# Side-chain changes at a nanobody–ferredoxin interface

A site made largely of loops poses a mixed chemical problem: a binder must cover nonpolar side chains without depriving nearby backbone groups of hydrogen-bond partners. The target here, a ferredoxin from Lactobacillales, presented such a site to a nanobody. All structures and binding effects described came from computation rather than measurement.

Target sequence: MLCKIIPNKCIACGLCQIKAPNIFDYHDNGIVLFAKTAEEAITIPDDVPEDILEAYKACPTRAIILEK

Starting nanobody: QVQLVETGGGLVQPGGSLRLSCTASGFTSDAKFMRWVRQAPGKGLEWLSGIFVRDGIITYADSVKGRFTISRDNAKNTLYLQMNSLQPDDTAVYFCAAFEHYDYDYGKYNNAKEYWGQGTQVTVSS

Predicted structure:
Amino acid sequence: MLCKIIPNKCIACGLCQIKAPNIFDYHDNGIVLFAKTAEEAITIPDDVPEDILEAYKACPTRAIILEK
Amino acid sequence: QVQLVETGGGLVQPGGSLRLSCTASGFTSDAKFMRWVRQAPGKGLEWLSGIFVRDGIITYADSVKGRFTISRDNAKNTLYLQMNSLQPDDTAVYFCAAFEHYDYDYGKYNNAKEYWGQGTQVTVSS
């Protein structure tokens, strides 16, 4: 399963980093990034970790995408 | 016309406190999300804190957590930033920003727009 971010949809609210601090980080301006890669997608288990699921649900602009 | 006006900036000594205010007017509907951002001399924008107006959910950047407090007076349509334990590296122009709409990729608000104030200078110096 693939977890993607879409930075140009991000409103810099910080919620995804709060929900999943080991997975998401933010640029100085608050725009979302992944904590451990410069890529805009990571591979995750098909059994989506709860913290990633909470970040996905919390994002007000759907800047986080979960794909099979 | 949408306007955001910041006040409360000034000169303060290290360890001091300031409270910034941002008064919003002219929105056709309430702002959905408001935030504080700063820009130090020669640096880019740094996000500090945000508040979701309807449900009151608050977020902070790690750099200011525990020192800064965001709040909002809905009756006055005013956003506040209480800044404590200020240090020289907090010197910056502080901006208030607000989204009226932000689902432009998924709905009828294709032109989600963030509005910005003019900024207020905060200087922390001996």

Residues are numbered sequentially along each chain, not by an antibody scheme. Each candidate was built from and compared with the parent, the best design up to that point.

## CDR contacts around target Ile11 and Cys13

Candidate 1 carried leucine in place of Thr59 in CDR2, with methionine in place of Phe99 and tyrosine in place of Asp105 in CDR3. The combination was predicted to be deleterious. In the parent, Thr59 hydrogen-bonded to the backbone of target Cys13 and lay against target Cys13, Leu15 and Ile18, while Phe99 covered target Ile11. Leucine lacks a hydroxyl for that bond, a possible cause, but the candidate could not be placed reliably on the target.

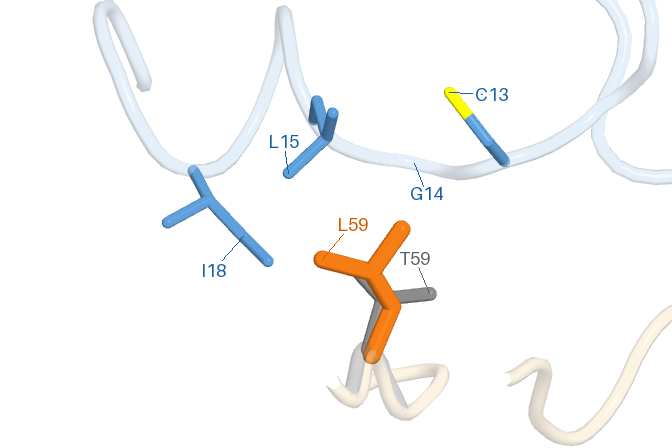
Leucine (orange) in place of Thr59 (gray), overlaid on the parent's pose, with target Cys13, Gly14, Leu15 and Ile18 in blue. Only one of the repeated predictions is pictured each time, with dashes for its possible hydrogen bonds; the text follows the consensus of the predictions, so the two can differ.

With valine in place of Phe33 in CDR1, tyrosine in place of Thr59 and arginine in place of Asp105, candidate 2 was expected to be a weaker binder. Its binding geometry was uncertain. Valine may have been too short to reach target Ile11 and Cys13 as Phe33 had, and tyrosine too bulky for the threonine's niche.

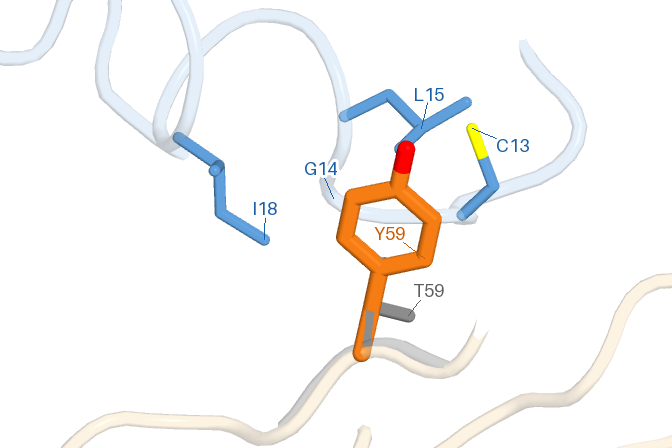
Tyrosine in place of Thr59, overlaid on the parent's pose beside target Cys13, Leu15 and Ile18.

Candidate 3 combined serine in place of Thr59, glutamate in place of Asp105 and arginine in place of Tyr106, and was computed to be unfavorable. No dependable complex emerged. Serine retains a hydroxyl but lacks threonine's methyl group, and Tyr106 had rested against target Arg62, which another arginine might repel.

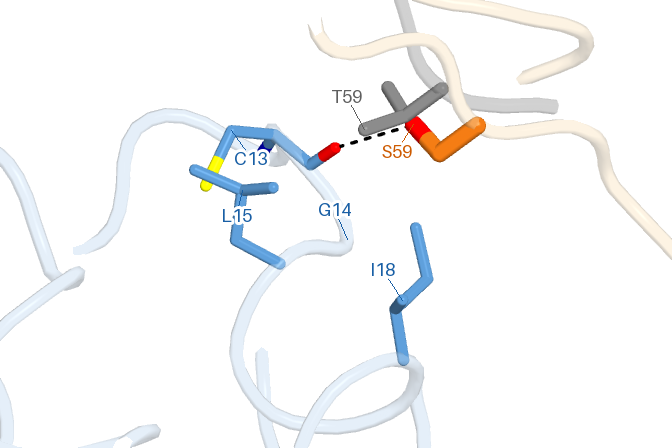
Serine in place of Thr59, with target Cys13, Leu15 and Ile18.

Tyrosine in place of Phe33 and proline in place of Tyr102, paired in candidate 4, were predicted to weaken binding. The Tyr102 ring had spanned target Ile11, Pro60 and Thr61. Proline removes that aromatic surface and constrains the CDR3 backbone, although the candidate's orientation was too uncertain to show the consequences.

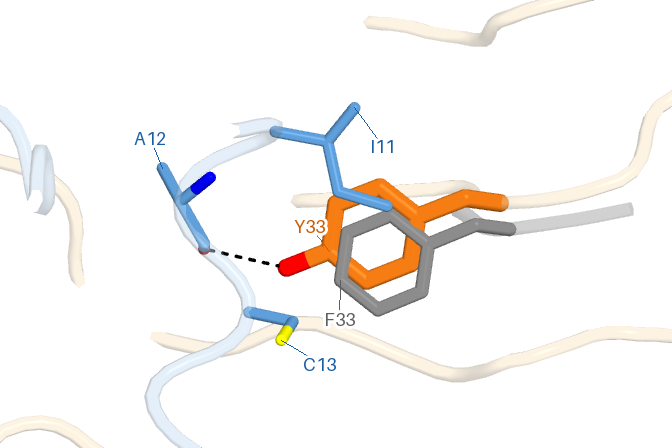
Tyrosine in place of Phe33, with target Ile11, Ala12 and Cys13.

Candidate 5 had aspartate in place of Phe99, threonine in place of Tyr104 and glutamine in place of Asp105. The modelled interface deteriorated, leaving no well-defined arrangement. Neither Tyr104 nor Asp105 had held a steady contact, so a plausible cause was the exchange of a ring for a charge beside nonpolar target Ile11.

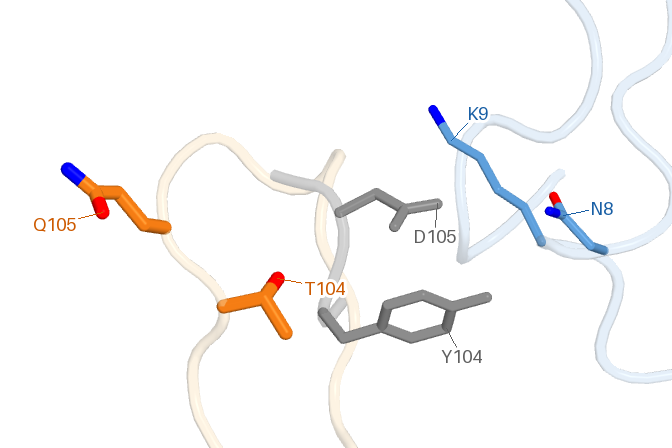
Threonine in place of Tyr104 and glutamine in place of Asp105, overlaid on the parent's pose near target Asn8 and Lys9.

Candidate 6 had tyrosine in place of Phe33, tyrosine in place of Lys108 and aspartate in place of Asn110. The set was predicted to be beneficial, and this candidate became the parent. Tyr33 preserved the contacts with target Ile11 and Cys13, added target Ala12 and hydrogen-bonded to its backbone. Binder Phe52 also reached target Ile11. In CDR3, Tyr108 only grazed target Lys9, and Asp110 had no stable partner. Tyr33 was thus the likeliest contributor, though it was not tested alone, which would implicate the proline in candidate 4.

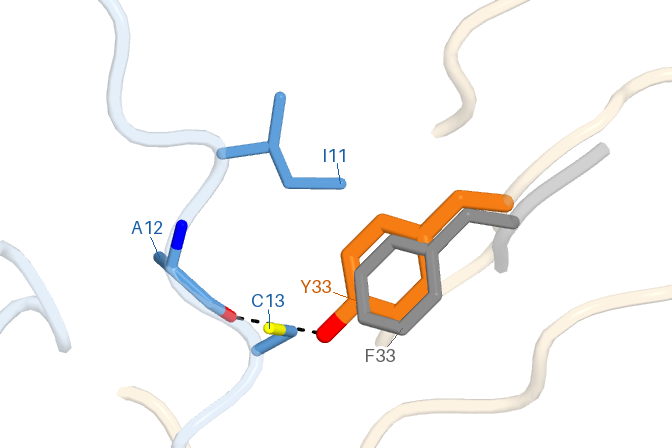
Tyrosine in place of Phe33, beside target Ile11, Ala12 and Cys13.

## CDR1, CDR3 and the surface between target Ile11 and Thr61

In candidate 7, phenylalanine in place of Arg35 and arginine in place of Tyr109 were computed to be highly unfavorable. Arg35 of CDR1 had brushed target Ile11, Ala12 and Asn29, while Tyr109 had leaned on target Lys9 and Thr61. A positive charge near that lysine may have been costly, but the new contacts could not be established.

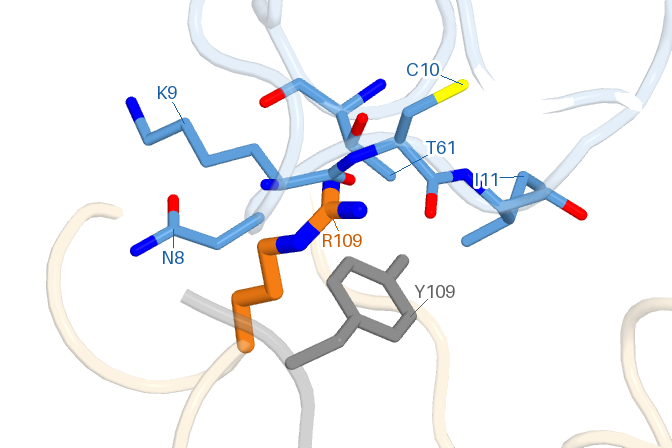
Arginine in place of Tyr109, overlaid on the parent's pose near target Lys9, Ile11 and Thr61.

Candidate 8 made a single CDR3 change, phenylalanine in place of His101. The modelled interface improved greatly, and the change was carried forward. Whereas histidine had made no lasting contact, phenylalanine settled against target Ile11 and Thr61, which binder Tyr102 relinquished. Binder Tyr108 also gained contacts with target Cys59, Pro60 and Arg62. The nonpolar ring probably suited the isoleucine and the threonine methyl better than a polar imidazole, and may have helped seat the surrounding loop.

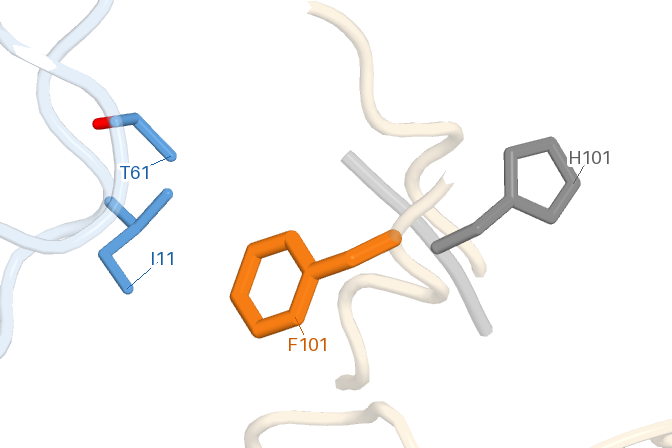
Phenylalanine in place of His101, with target Ile11 and Thr61.

Bearing arginine in place of Tyr33 and valine in place of Thr59, candidate 9 was expected to be a much weaker binder. It adopted no trustworthy binding mode. Both original side chains had combined packing with a hydrogen bond to the target backbone, at Ala12 and Cys13 respectively. Valine mimics threonine's shape without its hydroxyl, and arginine offers a flexible cation instead of a ring, so both attachments may have suffered.

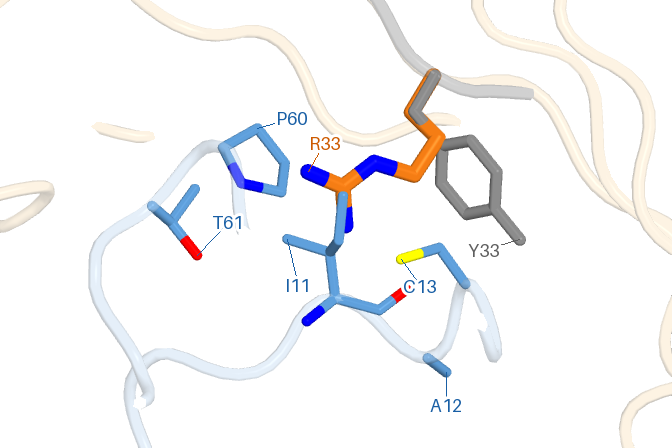
Arginine in place of Tyr33, overlaid on the parent's pose near target Ile11, Ala12, Cys13 and Pro60.

## The target segment from Tyr56 to Arg62 and its neighbors

Candidate 10 introduced asparagine in place of Tyr109 and glutamine in place of Asp110, which together were predicted to weaken binding. Position 109 kept its main-chain hydrogen bond with target Pro60, and position 110 remained without a steady partner. Binder Phe101 lost contact with target Thr61, but the contacts otherwise explained little.

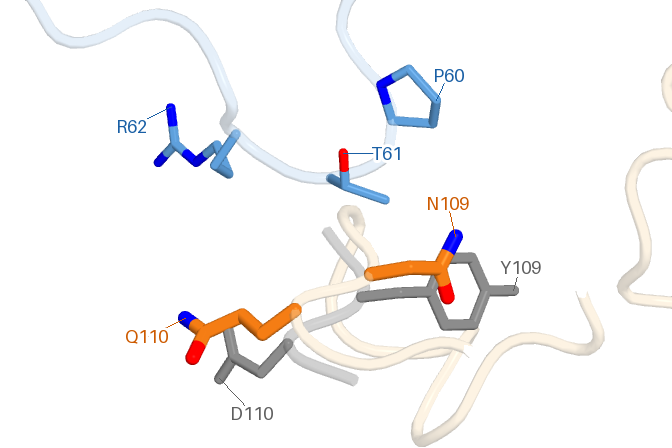
Asparagine in place of Tyr109 and glutamine in place of Asp110, with target Pro60, Thr61 and Arg62.

Candidate 11 introduced lysine in place of Tyr108, restoring the starting residue, and valine in place of Ala112. The pair was predicted to strengthen binding and defined the next parent. Tyrosine had lain against target Cys59, Pro60 and Arg62. Lysine, a long chain with a donor at its tip, hydrogen-bonded to the backbone of target Tyr56 and Cys59 and ran alongside target Tyr56, Thr61 and Arg62. Val112 made only glancing contact with target Thr61. Elsewhere, the backbone of binder Asp105 bonded to target Arg62, and binder Phe101 traded target Thr61 for Pro60. The contacts pointed toward lysine, although the two changes were not separated.

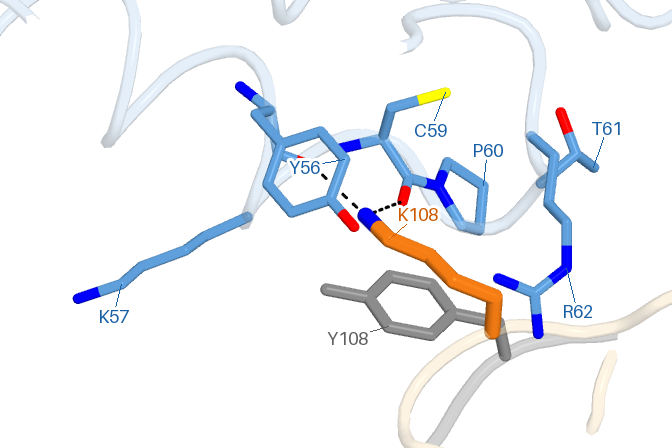
Lysine in place of Tyr108, with target Tyr56, Cys59, Thr61 and Arg62.

Valine in place of Arg35 and tyrosine in place of Asp105, in candidate 12, were predicted to be strongly deleterious. The complex could not be modelled with confidence. In the parent, Asp105 formed a salt bridge with target Arg62, which tyrosine cannot reproduce. Arg35 only skimmed target Ile11 and Ala12, yet both candidates lacking it fared very poorly, perhaps reflecting a structural role within the nanobody.

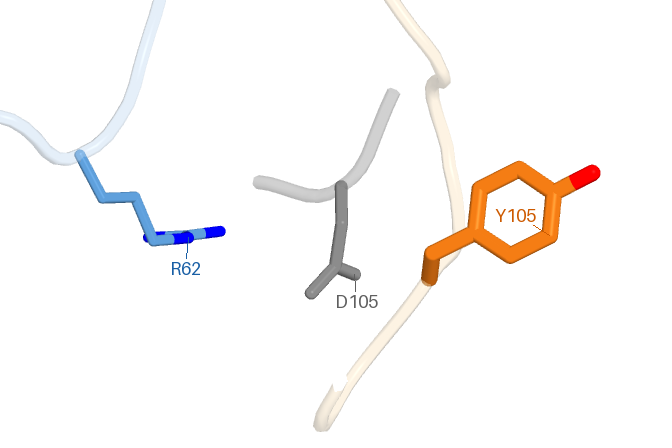
Tyrosine in place of Asp105, overlaid on the parent's pose beside target Arg62.

Candidate 13 contained histidine in place of Arg54 in CDR2, tyrosine in place of Lys108 and aspartate in place of Asn111. The modelled interface deteriorated. Tyr108 touched only target Arg62, forfeiting lysine's hydrogen bonds, and binder Asp105 lost both its backbone bond and its salt bridge to that arginine. Positions 54 and 111 had no persistent target contact before or after, making position 108 the more plausible cause.

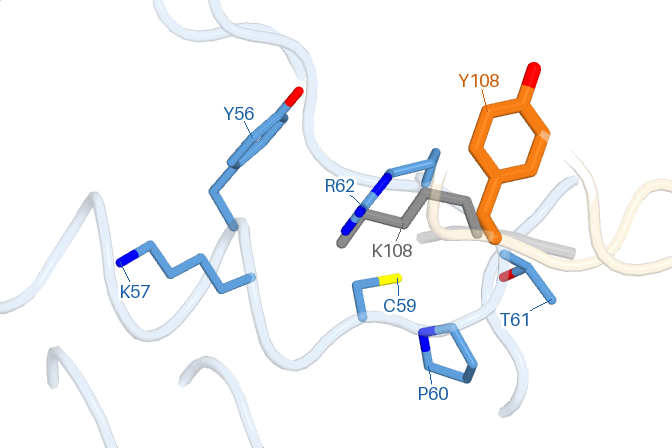
Tyrosine in place of Lys108, with target Tyr56, Cys59 and Arg62.

Phenylalanine in place of Lys108, the sole change in candidate 14, was predicted to be neutral, and the parent was retained. The ring contacted target Tyr56, Cys59 and Arg62. This packing apparently offset the loss of lysine's hydrogen bonds and of the salt bridges from binder Asp105 and Asp110 to target Arg62. Reaching target Tyr56, which tyrosine had not done, may have mattered more than charge.

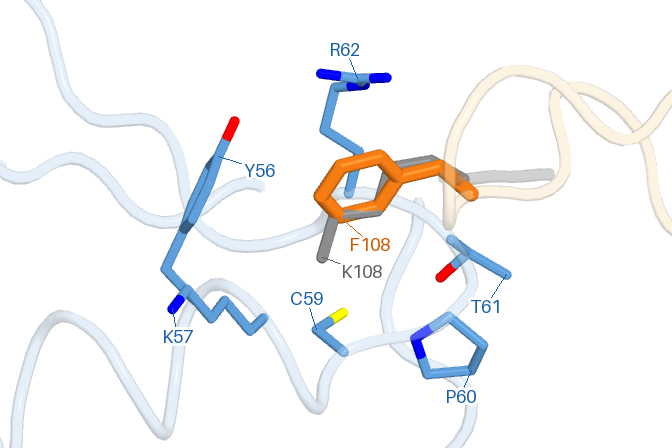
Phenylalanine in place of Lys108, with target Tyr56, Cys59 and Arg62.

Candidate 15, with tryptophan in place of Phe99 and asparagine in place of Tyr109, was expected to be a far weaker binder. Trp99 still met target Ile11, and Asn109 bonded to the backbone of target Pro60. The losses lay elsewhere: binder Asp105 gave up its bonds to target Arg62, and binder Lys108 its bond to target Tyr56. The larger indole, the missing tyrosine ring or both may have shifted CDR3.

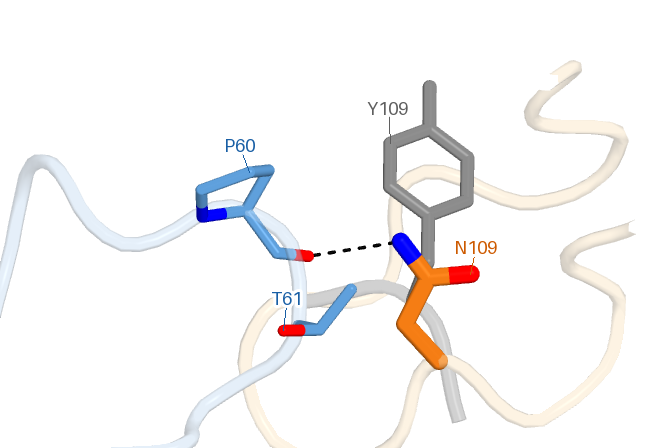
Asparagine in place of Tyr109, with target Pro60 and Thr61.

In candidate 16, valine in place of Phe52, aspartate in place of Phe99 and phenylalanine in place of Tyr109 were computed to be very unfavorable. The nanobody's placement remained unresolved. Phe52 of CDR2 had bridged target Ile11, Cys13, Leu15 and Pro60, a span probably beyond valine, and aspartate again put a charge where a ring had covered target Ile11.

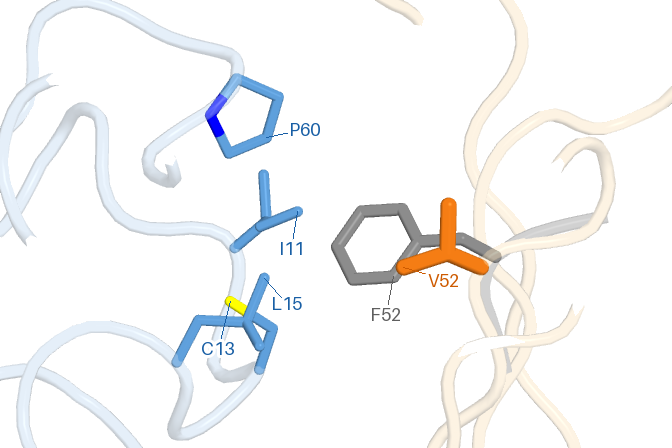
Valine in place of Phe52, overlaid on the parent's pose near target Ile11, Cys13, Leu15 and Pro60.

## The whole interface

Candidate 11 was the best design overall and was expected to be a much stronger binder than the starting nanobody. It differed from the start by Tyr33, Phe101, Asp110 and Val112, and its interface was modelled with confidence.

Final nanobody: QVQLVETGGGLVQPGGSLRLSCTASGFTSDAKYMRWVRQAPGKGLEWLSGIFVRDGIITYADSVKGRFTISRDNAKNTLYLQMNSLQPDDTAVYFCAAFEFYDYDYGKYDNVKEYWGQGTQVTVSS

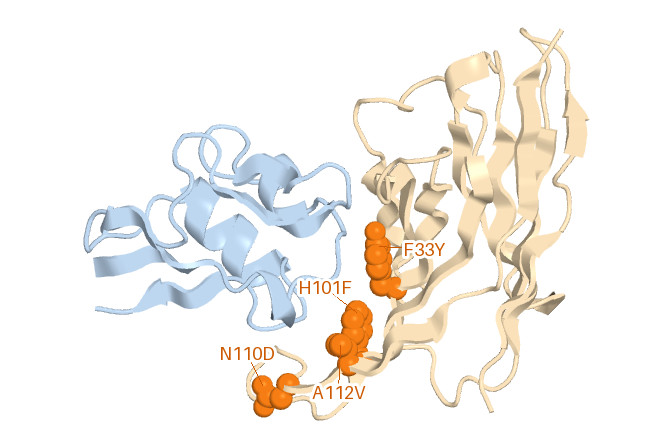
The final complex, with the target pale blue, the nanobody pale orange and side chains that differ from the start as orange spheres.

The predictions favored aromatic cover for the patch around target Ile11, Cys13 and Pro60, supplied by binder Tyr33, Phe52, Phe99 and Phe101, with the clearest evidence for Phe101. They also favored hydroxyl-bearing residues that both packed and bonded to the target backbone, namely tyrosine at binder position 33 and threonine at 59. Framework Trp47 and Asp62, never varied, added hydrogen bonds to the target, the former at Ala12 and Asp28 and the latter at Tyr26.

Near target Tyr56 and Arg62, the models accepted lysine or phenylalanine at binder position 108. Binder Asp105 and Asp110 complemented the arginine, although their salt bridges were dispensable with Phe108. Mostly on the evidence of combined changes, the predictions argued against charged or smaller residues at the binder's aromatic positions, tryptophan at 99, proline at 102, and replacing Arg35, Thr59 or Tyr109.